The starting design is a nanobody that sits against the β-strands of an SHSP domain-containing protein from Candidatus Lokiarchaeota, mainly through its CDR3 loop. Every structure and binding outcome here is computed, and none has been measured.

Target sequence: MSTVEKEKEMVEKKEEVAESKKSEEEIKYRIRPTRYLNYDCIENKWEMEFHLPGVPKENVKFKILNDAYSLEAKRDQALYHSSEYLPFEIDTDSVKAEYNNGLLYVSGKIKDPMADAVEIKLN

Starting nanobody: EVQLVESGGGLVQAGGFLRLSCELRGSTLSTHAVAWFRQAPGKEREFVAGMRWDGETAEFVKGRFTISRDNAKSTVYLQMSSLKPEDTAIYFCARRSLGLLRTSEEFYEYWGRGTQVTVSS

Modelled complex:
Amino acid sequence: MSTVEKEKEMVEKKEEVAESKKSEEEIKYRIRPTRYLNYDCIENKWEMEFHLPGVPKENVKFKILNDAYSLEAKRDQALYHSSEYLPFEIDTDSVKAEYNNGLLYVSGKIKDPMADAVEIKLN
Amino acid sequence: EVQLVESGGGLVQAGGFLRLSCELRGSTLSTHAVAWFRQAPGKEREFVAGMRWDGETAEFVKGRFTISRDNAKSTVYLQMSSLKPEDTAIYFCARRSLGLLRTSEEFYEYWGRGTQVTVSS
């Protein structure tokens, strides 16, 4: 049976950032971008999409760990940020990313969950 | 086994309309992206319209083509209006294993055989 879970997790918009400065000093707003996550545990595939309107490609920093990611993307005085654990382990060598017109698309394979499995002997 | 079966193609005069259907057998629609592509003679297959797993659509033919679906029938439709001779092509239905909408054909794992649409002047 295929377990294809679609997360309609739209990490909403604006975080309340301290509006302590403006005119001569930079004020930073921290925003959680819209995110979509799709994965298929039978075909061992995953993909993510982040909406980063107006962010130049060179300002997008995307990092992955075994089961998590970190995204930071700056535009003017706004910092888009998103960091979350994933419900699967990533095959990190398989990860690909594309960025076009403020849309970050990332995809890859799910690491075989039994790759490090140990059989338990029965007595 | 997943099978995609297109129907509704045919010959129509310019300015006319057609409704293409694609029945997905062995599959639901609710977790997958689906799309229509077309291929004119001597040309590469190109994206026409698609629908994300949650119903969000993208339609590339100047607002003349509309994609829709009927989840109960596991069927995807392409409503084609104001047809022009340049719309003449074989139209293919395709489904992804994943749910985000992609416009390049290499992202689609399952394909129908296609249905011919011919628009006469």
């Amino acid at each position: 049976m295929s377990t294809v879970e679609k997360e309609k997790e739209m990490v909403e918009k604006k975080e309340e950032v301290a509006e302590s400065k403006k005119s001569e000093e930079e004020i930073k707003y921290r925003i959680r971008p819209t995110r979509y996550l799709n994965y298929d545990c039978i075909e061992n595939k995953w993909e993510m999409e982040f909406h980063l309107p107006g962010v130049p490609k060179e300002n997008v920093k995307f990092k992955i760990l075994n089961d998590a990611y970190s995204l930071e993307a700056k535009r003017d005085q706004a910092l888009y940020h998103s960091s979350e654990y994933l419900p699967f382990e990533i095959d990190t060598d398989s990860v690909k990313a594309e960025y076009n017109n403020g849309l970050l698309y990332v995809s890859g394979k799910i690491k075989d969950p039994m790759a490090d499995a140990v059989e338990i002997k029965l007595n | 086994e997943v099978q995609l079966v297109e129907s509704g193609g045919g010959l129509v005069q310019a300015g006319g309309f057609l409704r293409l259907s694609c029945e997905l057998r062995g599959s639901t629609l609710s977790t997958h992206a689906v799309a229509w592509f077309r291929q004119a003679p001597g040309k590469e297959r190109e994206f026409v319209a698609g629908m994300r797993w949650d119903g969000e659509t993208a339609e590339f033919v100047k607002g003349r083509f509309t994609i829709s679906r009927d989840n109960a029938k596991s069927t995807v439709y392409l409503q084609m209006s104001s047809l022009k001779p340049e719309d003449t092509a074989i139209y293919f239905c395709a489904r992804r294993s994943l749910g985000l909408l992609r416009t390049s054909e290499e992202f689609y794992e399952y394909w129908g055989r296609g249905t011919q649409v011919t628009v006469s002047s």

Residues are numbered sequentially along each chain, not by an antibody scheme. In CDR3, L98 lies against target Y39, K45, W46 and E47, while L100 touches target Y36, E47 and Y105. Around these leucines, binder R96, R102 and E109 form salt bridges with target E47, E98 and K45, respectively. From CDR2, R52 rests on target Y36 and hydrogen-bonds to it. All mutations are in the nanobody.

## Positions 31, 96, 102 and 107

What happens with T31V in CDR1 and R96W, R102N and F107L in CDR3? Predicted binding is greatly reduced, and the variant has no reliable placement. Losing the two arginines that pair with target E47 and E98 is a plausible cause, though the four mutations cannot be separated.

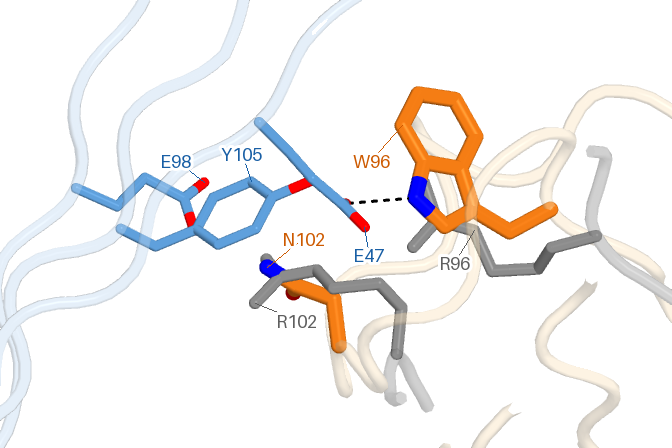
R96W and R102N near target E47, E98 and Y105, with old side chains in gray, new ones in orange and target residues in blue. Only one of the repeated predictions is pictured each time, with dashes for its possible hydrogen bonds; some don't hold up in repeat predictions, and the text doesn't count them.

## Positions 30, 31, 100 and 102

How does a variant with S30L, T31Q, L100F and R102N fare? It is expected to be a weaker binder, and its position is uncertain. The two CDR1 residues had no steady contacts, so suspicion falls on the larger side chain at 100 and the lost charge at 102.

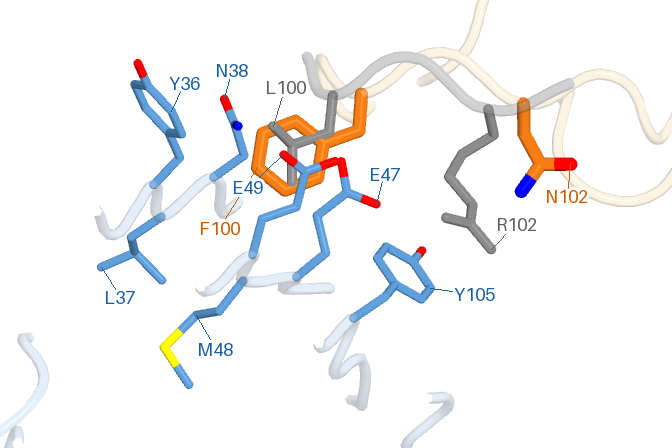
L100F and R102N with target Y36 through N38, E47 through E49, and Y105.

## Position 52

What does R52I do alone? It brings a large predicted loss, with no dependable binding geometry. Arginine both lies against target Y36 and hydrogen-bonds to it. The shorter, nonpolar isoleucine cannot make that bond and probably lacks the reach.

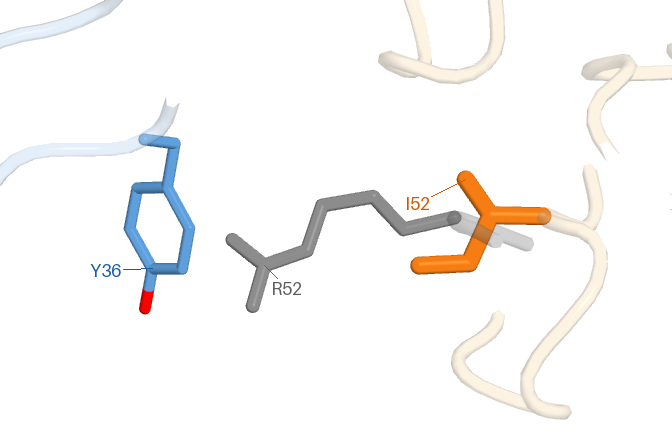
R52I beside target Y36.

## Position 53

And W53Q, next door in CDR2? Predicted binding is improved. Tryptophan only grazed target N38, whereas glutamine hydrogen-bonds to it, suggesting that one amide suits another here. Binder R52 also gains a salt bridge with target E49, while G99 loses its backbone hydrogen bond to N38. This variant becomes the best design so far, and Q53 is carried forward.

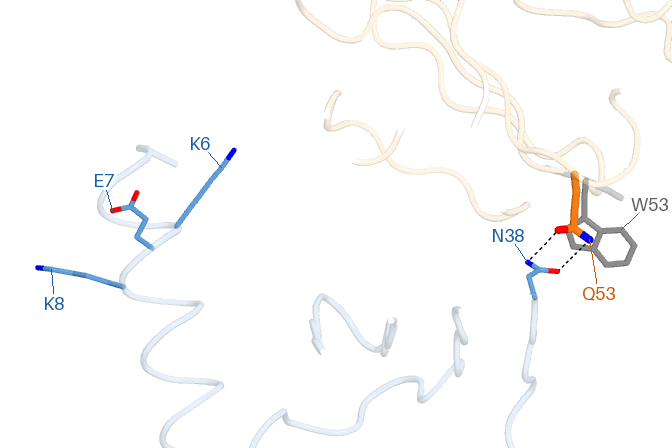
W53Q with target N38, K6, E7 and K8.

## Positions 98, 102, 106 and 107

What follows from L98M, R102T, E106D and F107R? Predicted binding is essentially unchanged, so they are not kept. The nanobody shifts, and binder R107 takes over the salt bridge to target E98, to which T102 now hydrogen-bonds. Binder R52 gains contacts, but M98 touches less of the target than leucine did, and E109 loses its pairing with target K45. These changes appear to cancel.

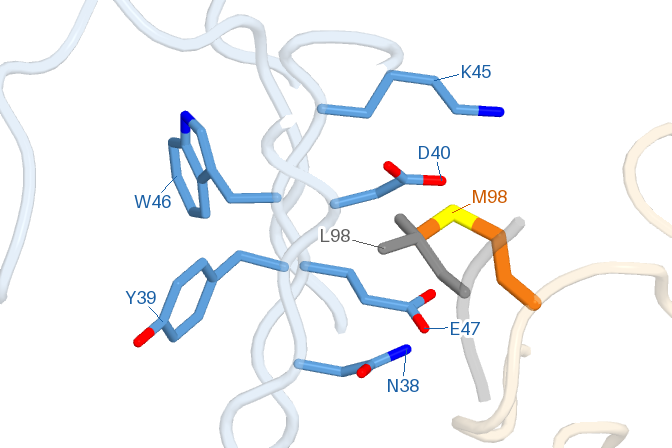
L98M with target N38 through D40 and K45 through E47.

## Positions 54, 98, 99 and 107

How do D54M, L98W, G99L and F107L work together? The result is a large predicted loss, and no convincing complex emerges. Binder L98 and G99 sit right against the target's strands, with the glycine backbone now bonded to target E47. Added bulk may not fit there, although neither mutation is tested alone.

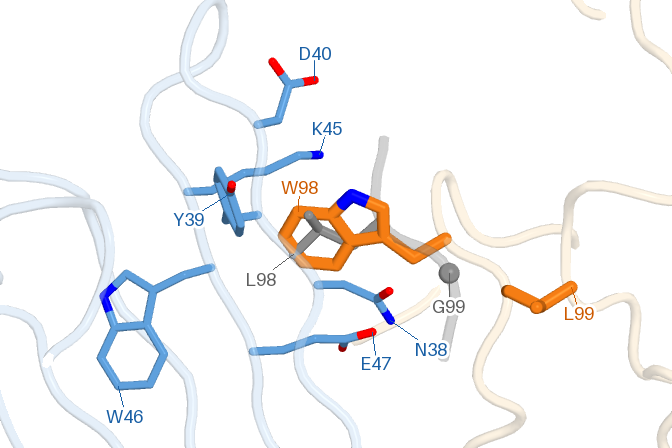
L98W and G99L with target N38 through D40 and K45 through E47.

## Position 98

What about L98M by itself? This variant is expected to be a much weaker binder. Methionine keeps most of leucine's partners but loses target Y39, and binder L100 leaves target Y36 and Y105 while gaining M48. Swapping a branched side chain for a flexible one may unsettle the loop in this setting, though the contacts hardly explain so large a drop.

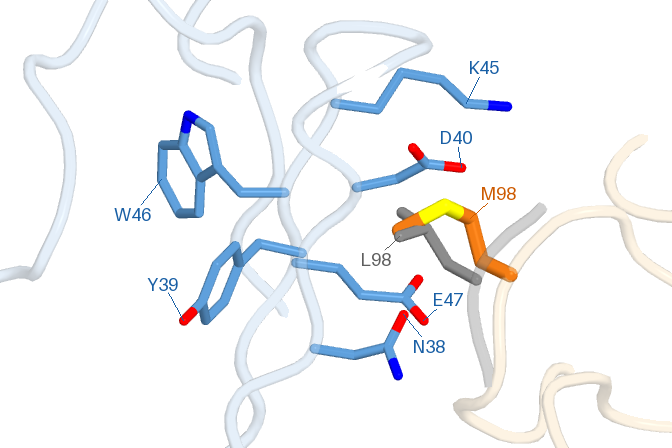
L98M beside target N38, Y39, D40, K45, W46 and E47.

## Positions 98, 100, 102 and 106

What if L98M comes with L100F, R102T and E106D? Predicted binding falls sharply, and the model cannot place the nanobody with confidence. Both central leucines change, and the salt bridge to target E98 goes with no arginine at binder position 107 to replace it. Any of these could contribute.

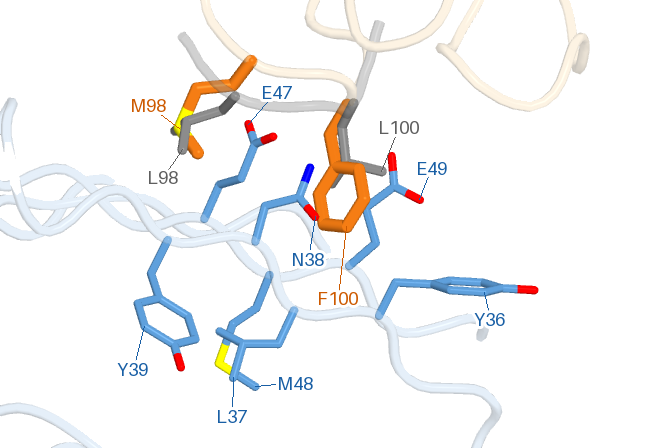
L100F and L98M with target Y36 through Y39 and E47 through E49.

## Positions 97, 99, 107 and 109

Where do S97Q, G99F, F107T and E109Y lead? They give a large predicted loss and an uncertain complex. A ring in place of glycine could crowd the target's strands, and tyrosine cannot keep the salt bridge from binder E109 to target K45. The individual effects are unknown.

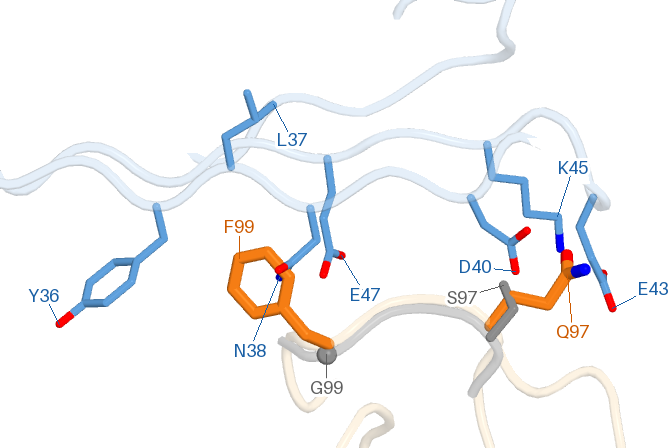
G99F and S97Q, overlaid on the earlier design's pose, near target N38, E43, K45 and E47.

## Position 102

What does R102S do on its own? Predicted binding is greatly reduced, with no trustworthy pose. Arginine pairs with target E98 and lies against target Y105. Serine has neither its charge nor its length, and in this design nothing seems to compensate.

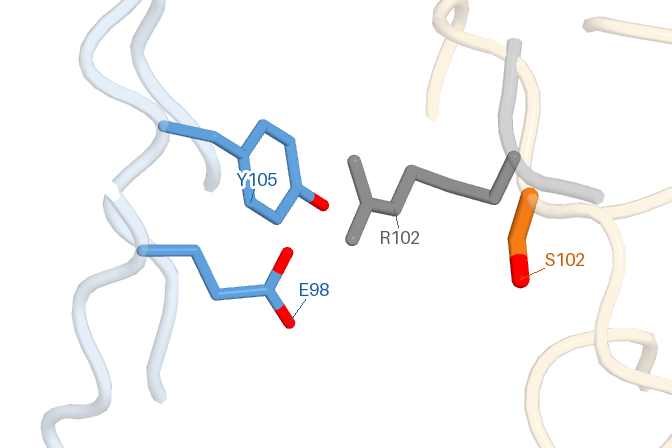
R102S, overlaid on the earlier design's pose, with target E98 and Y105.

## Position 107

Does F107N make a difference? Predicted binding stays about the same, and the mutation is not kept. Phenylalanine only brushed target E98 and Y105, and asparagine makes no steady contact, so the ring seems to contribute little.

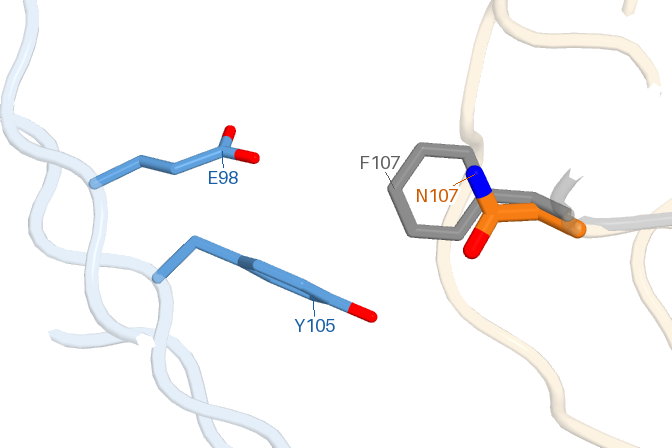
F107N near target E98 and Y105.

## Positions 52, 97, 98 and 100

What comes of R52H, S97Y, L98R and L100I? A much weaker binder is expected, and its orientation is unresolved. Histidine is unlikely to preserve the salt bridge to target E49, and arginine at 98 would bring positive charge near target K45. Both are possible causes among four simultaneous mutations.

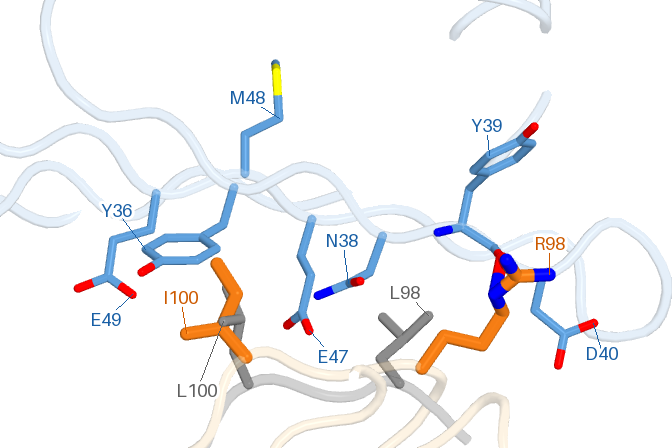
L100I and L98R with target Y36, N38 through D40, and E47 through E49.

## Position 100

How does L100F behave alone? Predicted binding is reduced. Phenylalanine keeps leucine's contacts, including the backbone hydrogen bond to target E47, and also reaches target L37, N38, M48 and E49. The contacts do not explain the loss, a reminder that touching more residues need not mean fitting better.

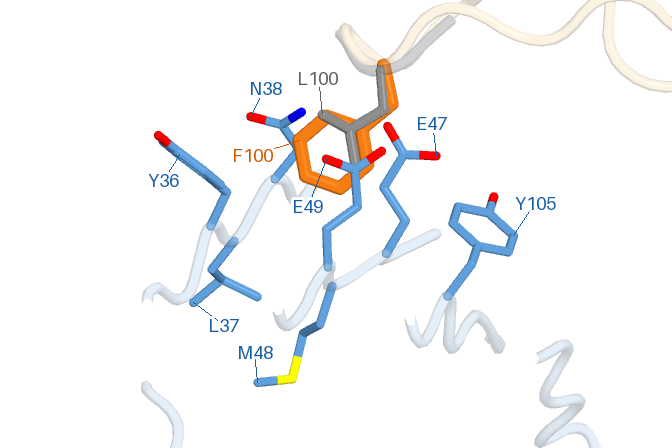
L100F among target Y36, L37, N38, E47, M48, E49 and Y105.

## Positions 52, 100, 102 and 110

What is the effect of R52E, L100A, R102E and Y110F? The predicted loss is large, and no credible pose remains. The new glutamates would face target E49 and E98, likely turning attraction into repulsion. Alanine also strips away most of the side chain at 100, and phenylalanine lacks the hydroxyl of binder Y110, which hydrogen-bonded to target E43.

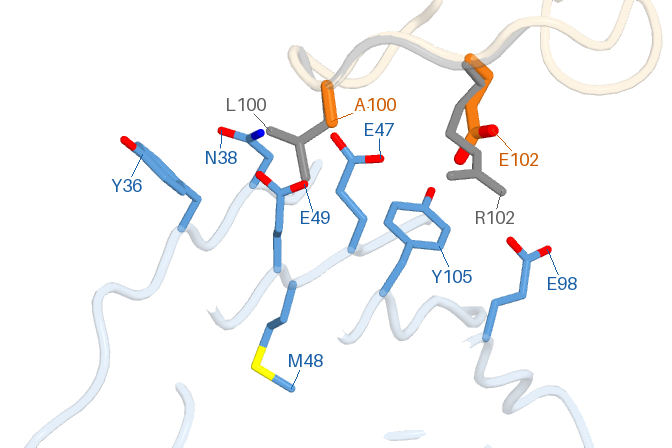
L100A and R102E, overlaid on the earlier design's pose, near target Y36, E47, E49, E98 and Y105.

## Positions 56, 98, 102 and 107

What happens when E56S in CDR2 joins L98M, R102S and F107N? Predicted binding is greatly improved. Binder S56 touches target Y36, where glutamate had no steady contact. Binder S102 hydrogen-bonds to target E98 and lies against Y105, M98 rests on target K45 and E47, and N107 stays peripheral. Binder R52 settles against target Y36 and E49, and framework F60 meets target N100, although the salt bridge from E109 to target K45 is lost.

Alone, L98M and R102S were each large predicted losses and F107N was neutral. Removing a negative charge at 56 may let the nanobody sit differently on this acidic surface, but E56S is never tested alone, so the credit belongs to the combination. All four mutations enter the best design so far.

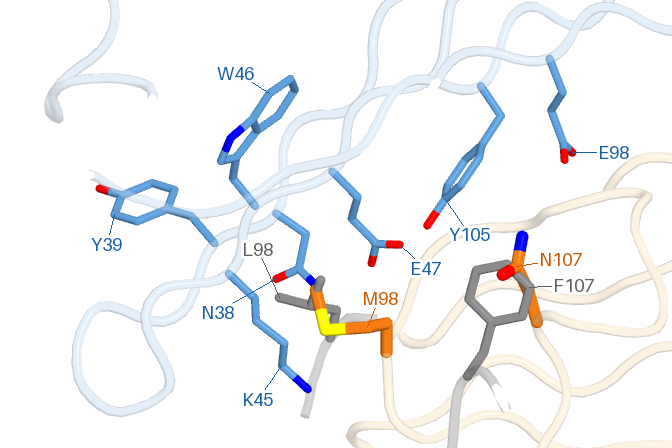
L98M and F107N with target N38, Y39, K45 through E47, E98 and Y105.

## Position 107 again

What does N107L do in this setting? It is expected to weaken binding. Leucine makes fuller contact with target Y105 than asparagine did, but binder T103 loses its hydrogen bond to target N100. The new hydrophobic contact may come at the cost of the polar ones nearby.

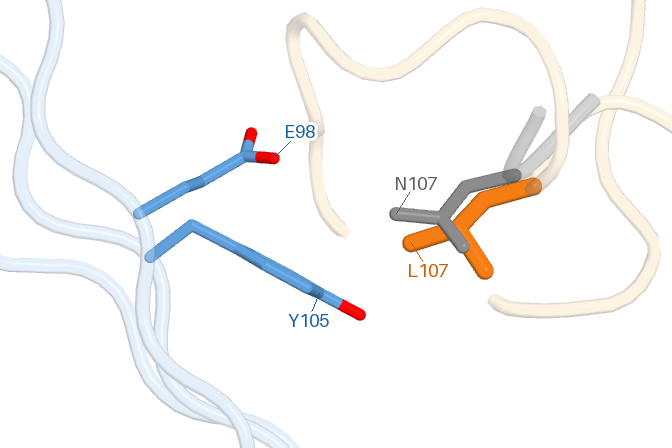
N107L beside target E98 and Y105.

## Positions 96, 100, 101 and 103

How do R96Y, L100I, L101I and T103R fare? Predicted binding drops steeply, and the pose becomes unreliable. Tyrosine removes the salt bridge to target E47, and arginine displaces a threonine bonded to target E98 and N100. The β-branched isoleucines might also disturb the backbone bonds to target E47 and E49. No single cause can be picked out.

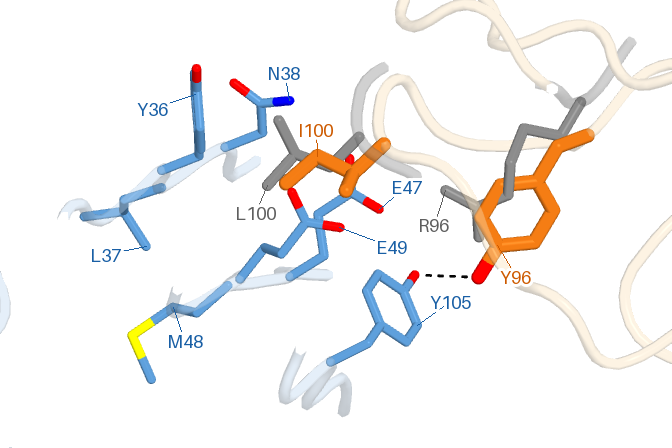
L100I and R96Y with target Y36 through N38, E47 through E49, and Y105.

## What this target wants

The best design overall carries W53Q, E56S, L98M, R102S and F107N. It has a confidently modelled interface and is expected to bind much more strongly than the start.

Final nanobody: EVQLVESGGGLVQAGGFLRLSCELRGSTLSTHAVAWFRQAPGKEREFVAGMRQDGSTAEFVKGRFTISRDNAKSTVYLQMSSLKPEDTAIYFCARRSMGLLSTSEENYEYWGRGTQVTVSS

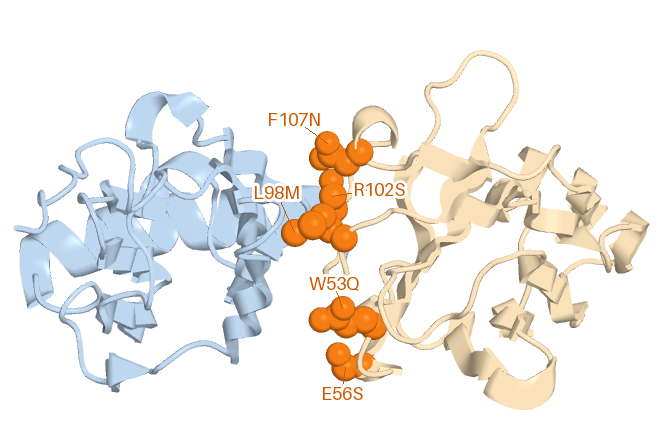
The whole final complex, with the target in pale blue, the binder in pale orange and side chains that differ from the start as orange spheres.

The predictions favor a CDR3 whose backbone, from G99 to L101, hydrogen-bonds to target E47 and E49. Leucine is preferred at binder position 100, against target Y36 through N38 and E47 through E49. Arginines at 52 and 96 supply the charges for target E49 and E47, and glutamine at 53 suits target N38. Small hydroxyl residues at 102 to 104 engage target E98, while framework F60 covers target N100, N101 and L103. Binder M98 and S102 are favored as part of the set with S56 and N107, and not as single mutations.

The predictions argue against isoleucine at 52, phenylalanine at 100 and, in the final design, leucine at 107. Bulk at 99, loss of R96 and acidic residues facing the target's glutamates also look unfavorable, though that evidence comes only from variants with several mutations.